Client: The target is a YlbF family regulator from Gemmatimonadota, and the site is a mostly helical surface.

Target sequence: MLEDKANELGRLIGQSPEYQGLKRTSDALNDDREAVALLQRMEKLRGEAQQLIQRGENPTEEMEKQLDELLEKIQQQSVYQRAVAAQENFDKLMLRVNQWIMDGMKKGAASPIITLS

Starting nanobody: QVQLVESGGGLVQAGGSLRLSCAASGFSIGSYTMGWYRQAPGKQRELVAAIFLRGSTDYADFVEGRFTISRGNAKNTVYLQMNSLSVEDTAVYYCATGGSFLSFDYKDYWGQGTQVTVSS

The two are predicted to dock like this:
């Protein structure tokens, strides 16, 4: 009963435009060598900044400039723009799904009358 | 290892302000939807604010413009600026992840929370 309903919800999420769009745009981004190279450079630089913070230091102004420049470059890539938009749409869907589940739990806890599937 | 550590909580008088910080390690916050939640004694945990990958934000209705979520990518930190605090804002505030970039796995990683107490 509960497992069946959870699987039905998962199937509906997987069929959603948000899920399908994220799948298609993620595949396209991962196939784009320039975009992947820019993302890898950004993650490396963020990792270096994080190491400074762990030592009690601040990231340098040069590191911040380089991150801003890389972000500007990747944001001009249409494959990146589509992937980020799709991810945001999927994240918004999942946040709403979680809220609906939470609301359902409150209603179930307060409802003494009927619990039929 | 993914870790979230909240700070900036404390005791404040009604009408006052606090700035909460959530320092992340083991991942880049620019790759995640991030959120602030709160839990008052005897209540369910509730969303306060979320910041998405493109920087758009969403707030619970009870925030009514008093709180602002933001992030500093170079410091790998998410912030919650809380103004015009009232006694109803007393709670433990948690930082949490939402979805990650290029992932269908909606995993929630949570910090241990920071106490905010508003006195009249």
């Amino acid at each position: 009963m509960l497992e069946d309903k959870a699987n039905e919800l998962g199937r509906l999420i997987g069929q959603s435009p948000e899920y399908q769009g994220l799948k298609r745009t993620s595949d396209a981004l991962n196939d784009d060598r320039e975009a992947v190279a820019l993302l890898q450079r950004m993650e490396k630089l963020r990792g270096e900044a994080q190491q400074l913070i762990q030592r009690g230091e601040n990231p340098t102004e040069e590191m911040e400039k380089q991150l801003d420049e890389l972000l500007e470059k990747i944001q001009q890539q249409s494959v990146y723009q589509r992937a980020v938009a799709a991810q945001e749409n999927f994240d918004k869907l999942m946040l709403r799904v979680n809220q609906w589940i939470m609301d359902g739990m409150k209603k179930g806890a307060a409802s003494p009358i009927i619990t039929l599937s | 290892q993914v870790q979230l550590v909240e700070s900036g909580g404390g005791l404040v008088q009604a009408g006052g302000s606090l700035r909460l910080s959530c320092a992340a390690s083991g991942f880049s916050i620019g790759s995640y939807t991030m959120g602030w939640y709160r839990q008052a004694p005897g209540k369910q945990r509730e969303l306060v604010a979320a910041i998405f990958l493109r920087g758009s934000t969403d707030y619970a209705d009870f925030v009514e413009g008093r709180f602002t979520i933001s992030r500093g990518n170079a410091k790998n930190t998410v912030y919650l600026q809380m103004n015009s605090l009232s006694v109803e804002d007393t709670a433990v505030y948690y930082c949490a992840t939402g979805g990650s970039f290029l992932s269908f796995d909606y995993k929630d990683y949570w910090g241990q929370g920071t106490q905010v107490t508003v006195s009249s």

Consultant: Every structure and binding outcome here is predicted, not measured. Numbering runs sequentially along each chain, with no antibody scheme. Each variant is built on the best design so far, the incumbent, and compared with it.

Client: How would you characterise the impact of Asp58→Ile, in CDR2, on the bound state?

Consultant: It is predicted to be essentially unaltered. Aspartate has no steady partner, while isoleucine rests against target Leu95, but that hydrophobic contact brings no clear gain.

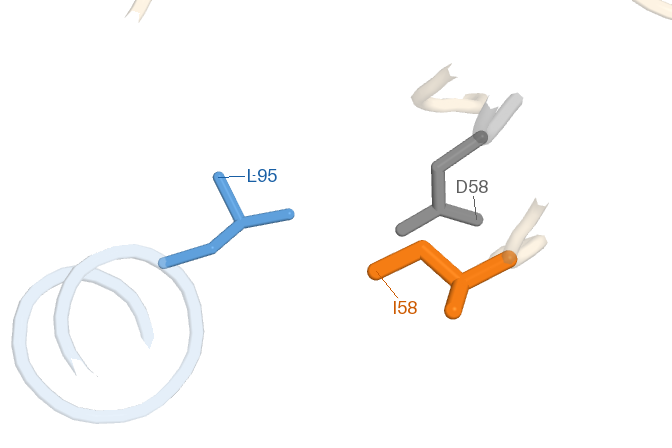
Asp58→Ile beside target Leu95, with the old side chain gray, the new one orange and the target blue. The close-ups each come from a single predicted structure, whose polar contacts are dashed; a bond that most other predictions lack is treated as absent in the text.

Client: Should I expect Ser100→Arg, in CDR3, to boost binding?

Consultant: No, expect no change. Both residues hydrogen-bond to target Gln87 through the backbone, which may explain why the longer, charged side chain adds little.

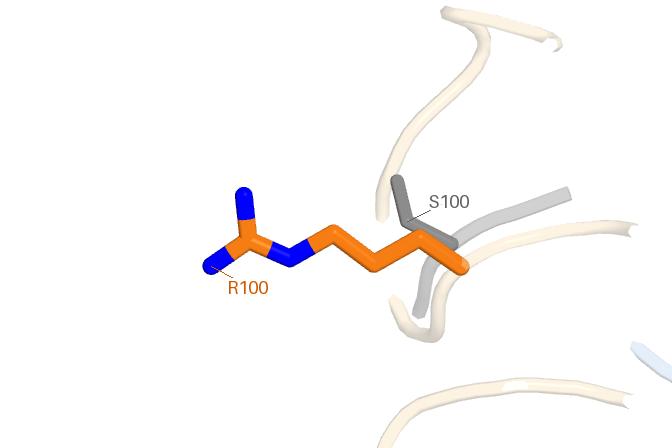
Ser100→Arg, with no target residue close enough to draw.

Client: Would Ser28→Gln, in CDR1, make a stronger or weaker binder?

Consultant: Neither; predicted binding is comparable. Serine's hydrogen bond to target Arg46 gives way to glutamine packing against that residue, apparently an even trade.

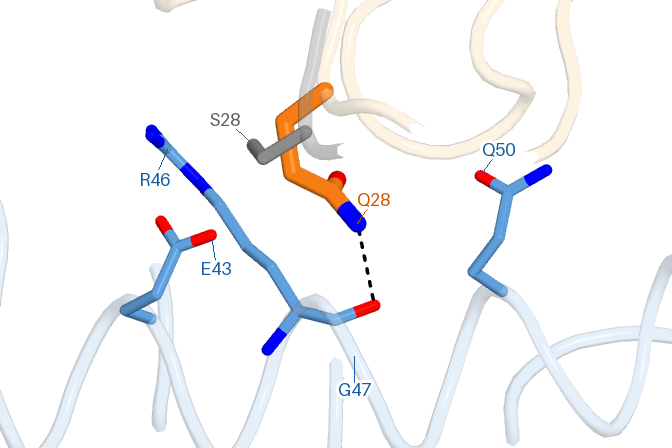
Ser28→Gln with target Glu43, Arg46, Gly47 and Gln50.

Client: Would dropping Arg54→Val from the panel mean missing a better binder?

Consultant: No, predicted binding declines sharply. This CDR2 arginine lies against target Val84, Ala85 and Glu88, making a salt bridge and a backbone hydrogen bond with the glutamate. Valine yields no reliable pose, perhaps because its branched, nonpolar side chain offers Glu88 no partner.

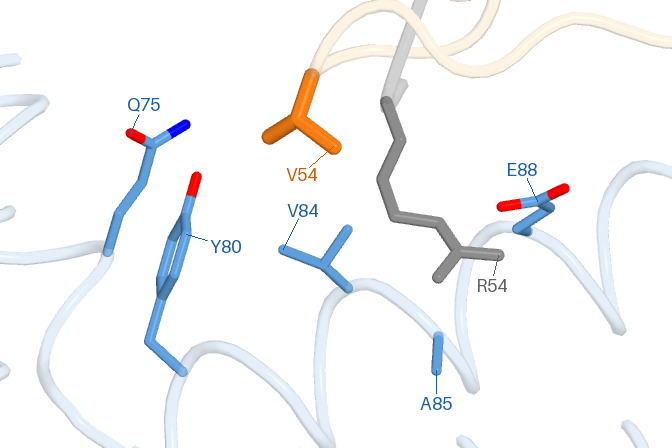
Arg54→Val with target residues including Val84, Ala85 and Glu88.

Client: What does Gly99→Pro + Ser103→Phe + Tyr106→Ser, all in CDR3, do to the bound state?

Consultant: Its modelled stability is about the same, so the starting design stays. Proline, like glycine, only grazes the target. Positions 100 and 103 lose backbone hydrogen bonds to target Gln87, position 106 leaves target Met94, and binder Phe101 leaves target Leu29 and Tyr80. The contacts don't explain why those losses cost so little.

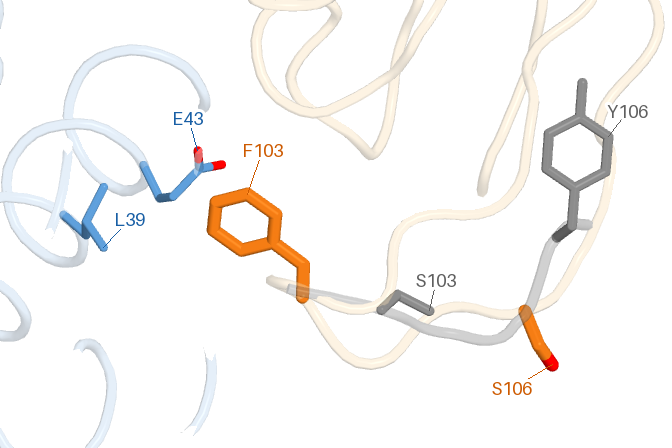
Ser103→Phe and Tyr106→Ser with target Leu39 and Glu43, the old binder overlaid on the new pose.

Client: Should I expect a boost from Asp58→Ile + Ser100→Arg + Lys107→Gln?

Consultant: Yes, a boost is predicted, and this becomes the incumbent. Ile58 brushes target Leu95, Arg100 keeps the backbone bond to target Gln87, and CDR3 position 107 has no steady contact before or after. These contacts don't explain the gain. The first two substitutions are neutral separately and the third is untested alone, so credit belongs to the set.

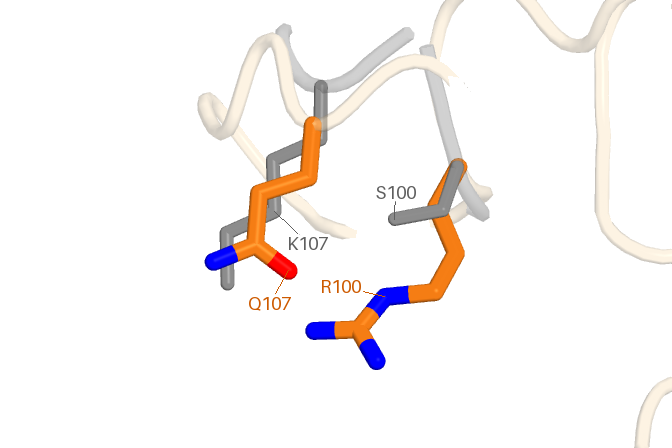
Ser100→Arg and Lys107→Gln, with no target residue close enough to draw.

Client: If Leu102→Phe were made, would you call the result stronger or weaker?

Consultant: Weaker, by prediction. This CDR3 leucine touches target Ser26 and Leu29, with a backbone bond to Gln87. Phenylalanine keeps only Leu29. Binder Ser103 also loses target Gln87, and binder Phe104 loses target Phe90, suggesting that the bulkier ring displaces the loop.

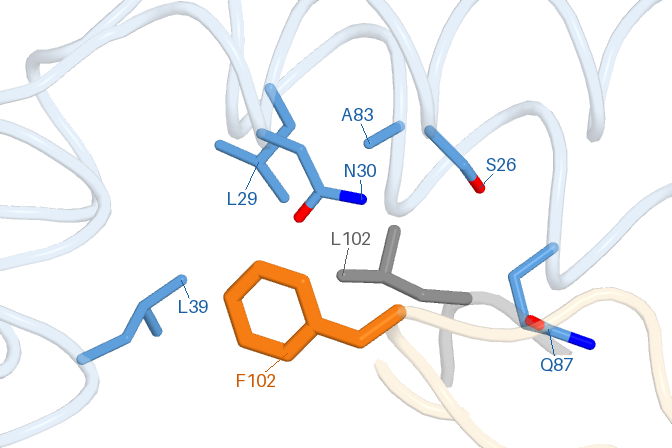
Leu102→Phe with target residues including Ser26, Leu29 and Gln87.

Client: I'm tempted to drop Arg100→Thr. Would I miss a better binder?

Consultant: No, drop it; computed binding declines. The backbone bond to target Gln87 fades to a glancing contact, and binder Ser103 and Phe104 again lose target Gln87 and Phe90, although binder Arg54 gains packing against target Glu88. Threonine branches close to the backbone and may disturb a loop shape that serine and arginine allow.

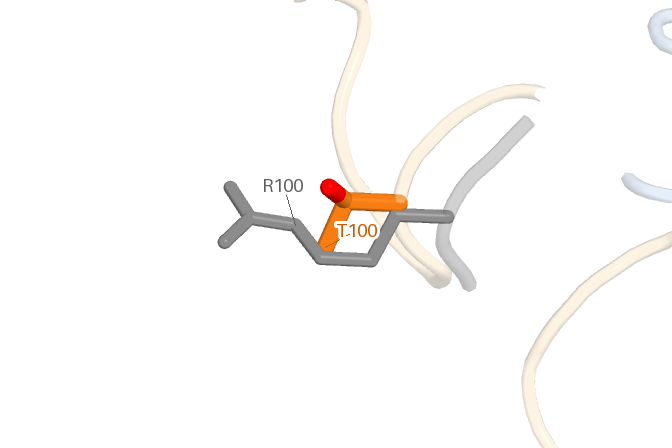
Arg100→Thr, with no target residue close enough to draw.

Client: How does Ser28→Trp + Arg54→Tyr + Phe104→Tyr affect the bound state?

Consultant: It is predicted to be greatly destabilised, with no dependable pose. In the incumbent, Ser28 hydrogen-bonds to target Arg46, Arg54 pairs with target Glu88, and Phe104 nestles against target Tyr19, Leu22, Lys23 and Phe90. Added bulk, lost charge or a buried hydroxyl could each be responsible.

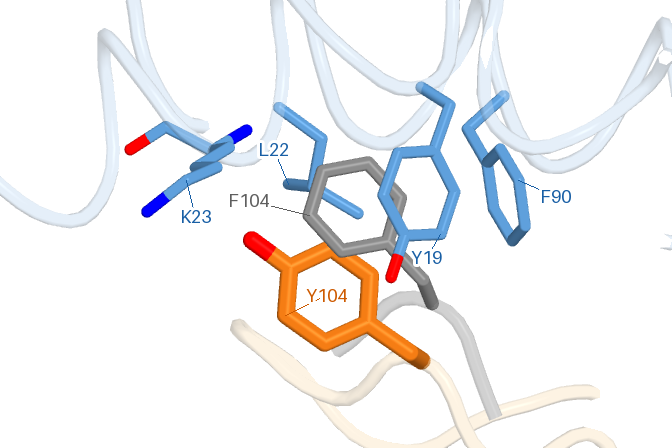
Phe104→Tyr with target Tyr19, Leu22, Lys23 and Phe90.

Client: Is Ser31→Gln, in CDR1, likely to boost binding?

Consultant: No, expect no change. Serine skims target Arg46, and the longer glutamine also reaches target Glu43, but both contacts seem too light to matter.

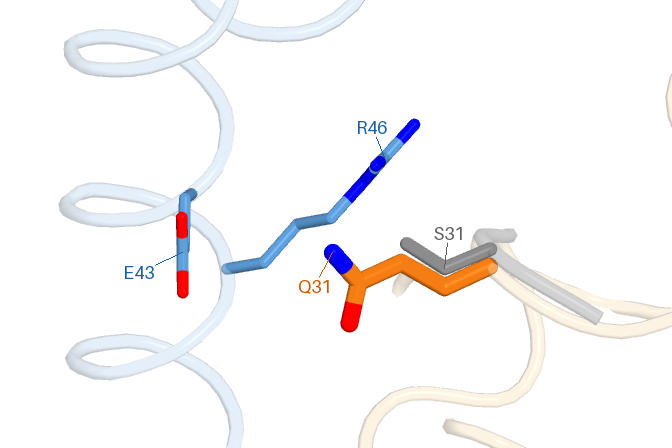
Ser31→Gln with target Glu43 and Arg46.

Client: Would Ser103→Asp give a stronger or weaker binder?

Consultant: Weaker, as modelled. The backbone bond to target Gln87 disappears, and aspartate finds no steady partner. Binder Phe104 and Tyr106 also lose target Phe90 and Met94, so the new charge may unsettle neighbouring CDR3 packing.

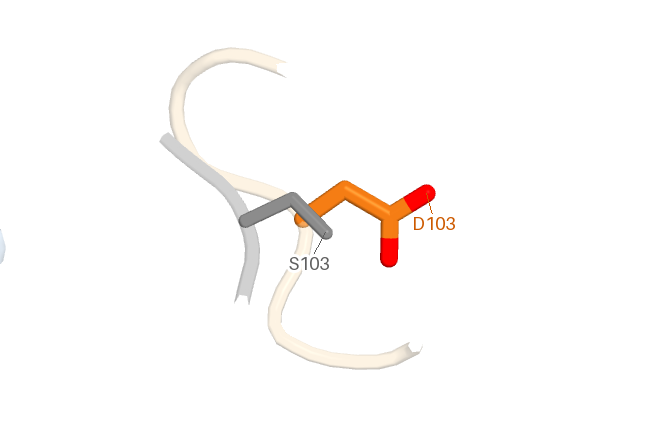
Ser103→Asp, the old binder overlaid on the new pose, with no target residue close enough to draw.

Client: If I leave out Phe101→Tyr, am I missing a better binder?

Consultant: No, predicted binding falls steeply. This CDR3 phenylalanine sits in a largely hydrophobic pocket of target Leu29, Leu39, Tyr80, Ala83, Val84 and Gln87. Tyrosine adds only a hydroxyl, yet no trustworthy pose emerges. The pocket probably lacks the room or a hydrogen-bond partner for it.

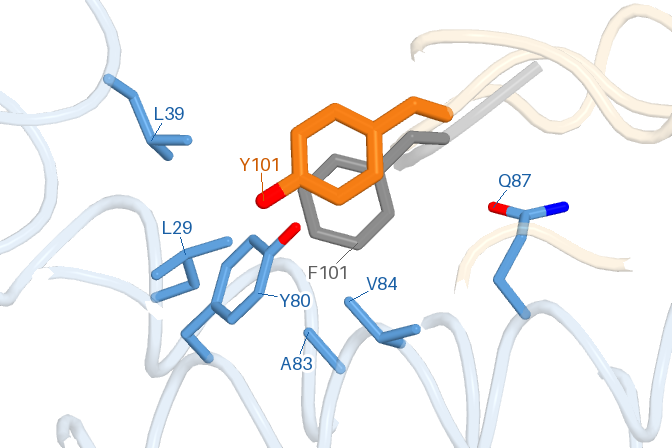
Phe101→Tyr with target Leu29, Leu39, Tyr80, Ala83, Val84 and Gln87.

Client: How would you characterise the impact of Ser28→Ile + Phe52→Thr + Phe101→Arg?

Consultant: The modelled bound state is severely destabilised, and the binder's placement is uncertain. The substitutions remove a hydroxyl that bonds to target Arg46, a CDR2 ring lying across target Glu88, Asp91, Lys92 and Leu95, and the ring in the hydrophobic pocket. Charge in that pocket is a plausible culprit, but this variant doesn't isolate it.

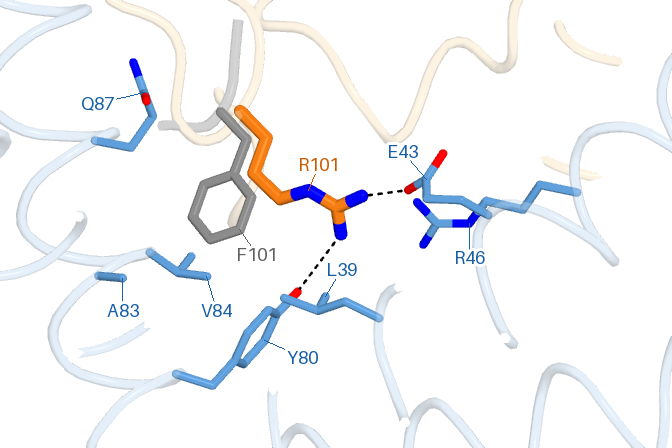
Phe101→Arg with target residues including Leu39, Tyr80, Ala83 and Val84.

Client: Should I expect Phe104→Leu to boost binding?

Consultant: No, expect about the same. Leucine keeps target Tyr19, Leu22 and Lys23 but misses Phe90, and binder Ser103 loses its bond to target Gln87. A smaller hydrophobic side chain seems sufficient here.

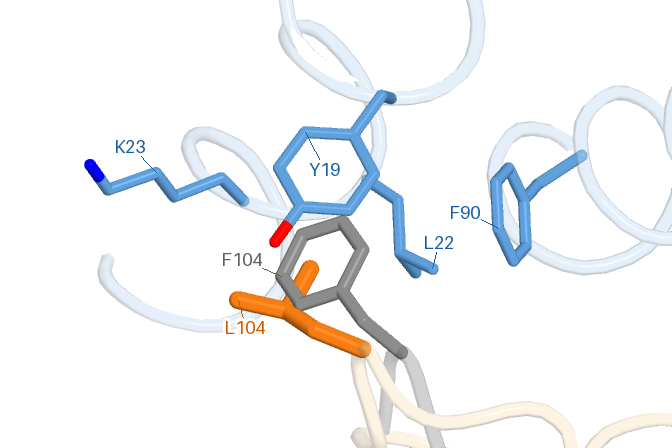
Phe104→Leu with target Tyr19, Leu22, Lys23 and Phe90.

Client: With Phe52→Asp, would you call the binder stronger or weaker?

Consultant: Far weaker in the prediction, with no settled pose. Aspartate gives up the ring's broad packing, including against target Lys92 and Leu95, and its negative charge is probably repelled by target Glu88 and Asp91.

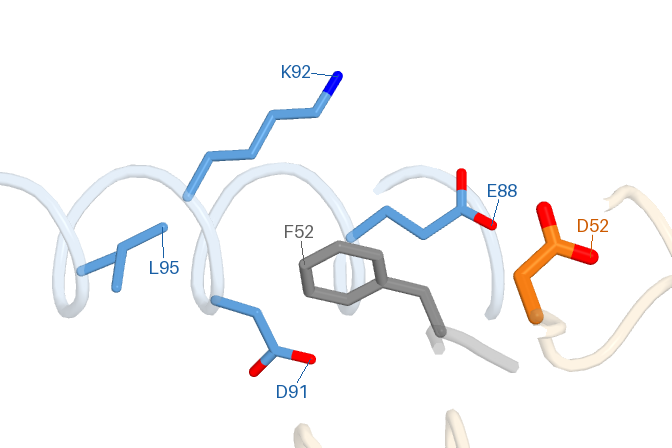
Phe52→Asp with target Glu88, Asp91, Lys92 and Leu95.

Client: I'm tempted to drop Arg54→Ser. Would that mean missing a better binder?

Consultant: Yes, keep it; it is predicted to bind better and becomes the incumbent. A hydrogen bond to target Glu88 replaces the salt bridge, while packing against target Val84 and Ala85 goes, as does binder Ser103's bond to target Gln87. Given valine's result on the starting design, a polar partner for Glu88 may matter more than charge, though the contacts don't explain why serine beats arginine.

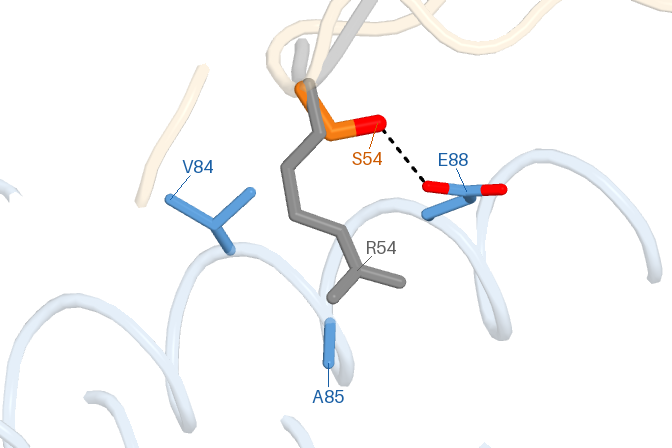
Arg54→Ser with target Val84, Ala85 and Glu88.

Client: What is the impact of Thr33→Lys, in CDR1, on the bound state?

Consultant: It is predicted to be strongly destabilised. Threonine hydrogen-bonds to target Asp91, whereas lysine gives no credible pose. Despite its complementary charge, lysine is probably too long for this space.

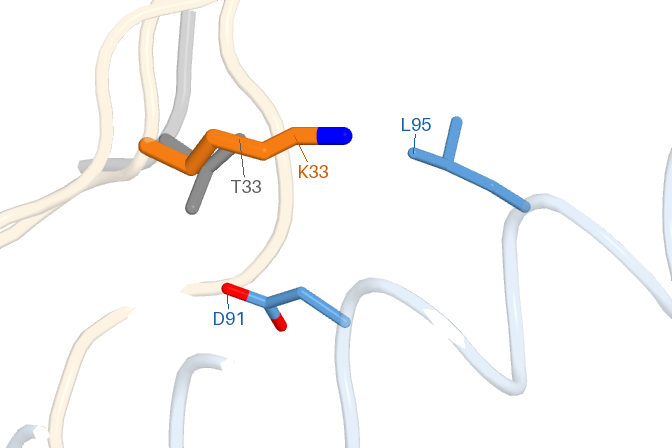
Thr33→Lys with target Asp91 and Leu95.

Client: Should I expect Tyr106→Phe to boost binding?

Consultant: Yes, a boost is predicted, and it joins the incumbent. Tyrosine packs against target Met94 alone, while phenylalanine also reaches Asp91 and Leu95, perhaps settling closer without the hydroxyl. Binder Ser103 regains target Gln87, binder Gln107 hydrogen-bonds to target Asn98, and binder Ser28 packs against target Arg46, though binder Leu53 loses target Gln87.

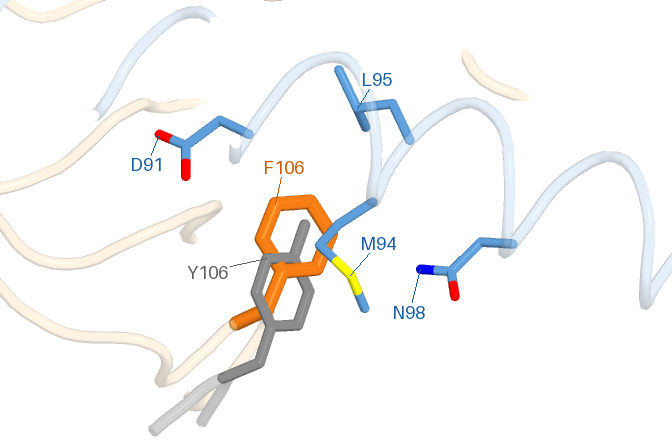
Tyr106→Phe with target Asp91, Met94, Leu95 and Asn98.

Client: Which design is best overall?

Consultant: The one carrying Arg54→Ser + Asp58→Ile + Ser100→Arg + Tyr106→Phe + Lys107→Gln. It is predicted to bind far better than the start, with a confidently modelled interface.

Final sequence: QVQLVESGGGLVQAGGSLRLSCAASGFSIGSYTMGWYRQAPGKQRELVAAIFLSGSTIYADFVEGRFTISRGNAKNTVYLQMNSLSVEDTAVYYCATGGRFLSFDFQDYWGQGTQVTVSS

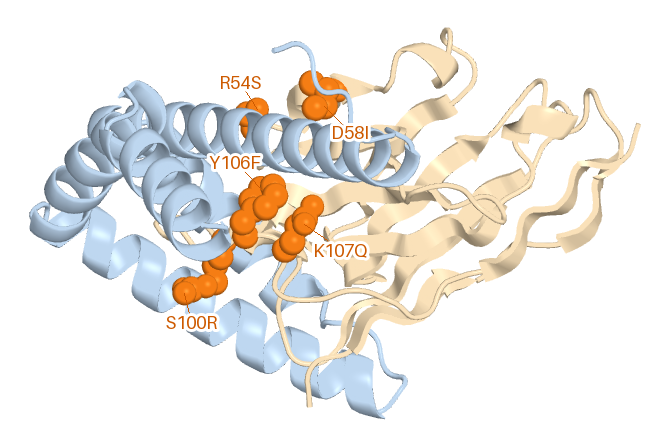
The final complex, with the target pale blue, the binder pale orange and side chains that differ from the start as orange spheres.

Client: What does this target want from a binder?

Consultant: The predictions favor a hydrophobic CDR3: Phe101 in the pocket around target Leu29 and Val84, leucine at 102, phenylalanine or leucine at 104, and Phe106 against target Met94 and Leu95, with the loop's backbone bonding to target Gln87. Around target Glu88 and Asp91, they favor the binder's Phe52 ring flanked by small hydroxyl residues, Thr33 and Ser54. Binder positions 28 and 31 tolerate glutamine, and Ile58, Arg100 and Gln107 are best kept together.

On the binder, the predictions argue against aspartate at 52 or 103, lysine at 33, valine at 54, threonine at 100, tyrosine at 101 and phenylalanine at 102.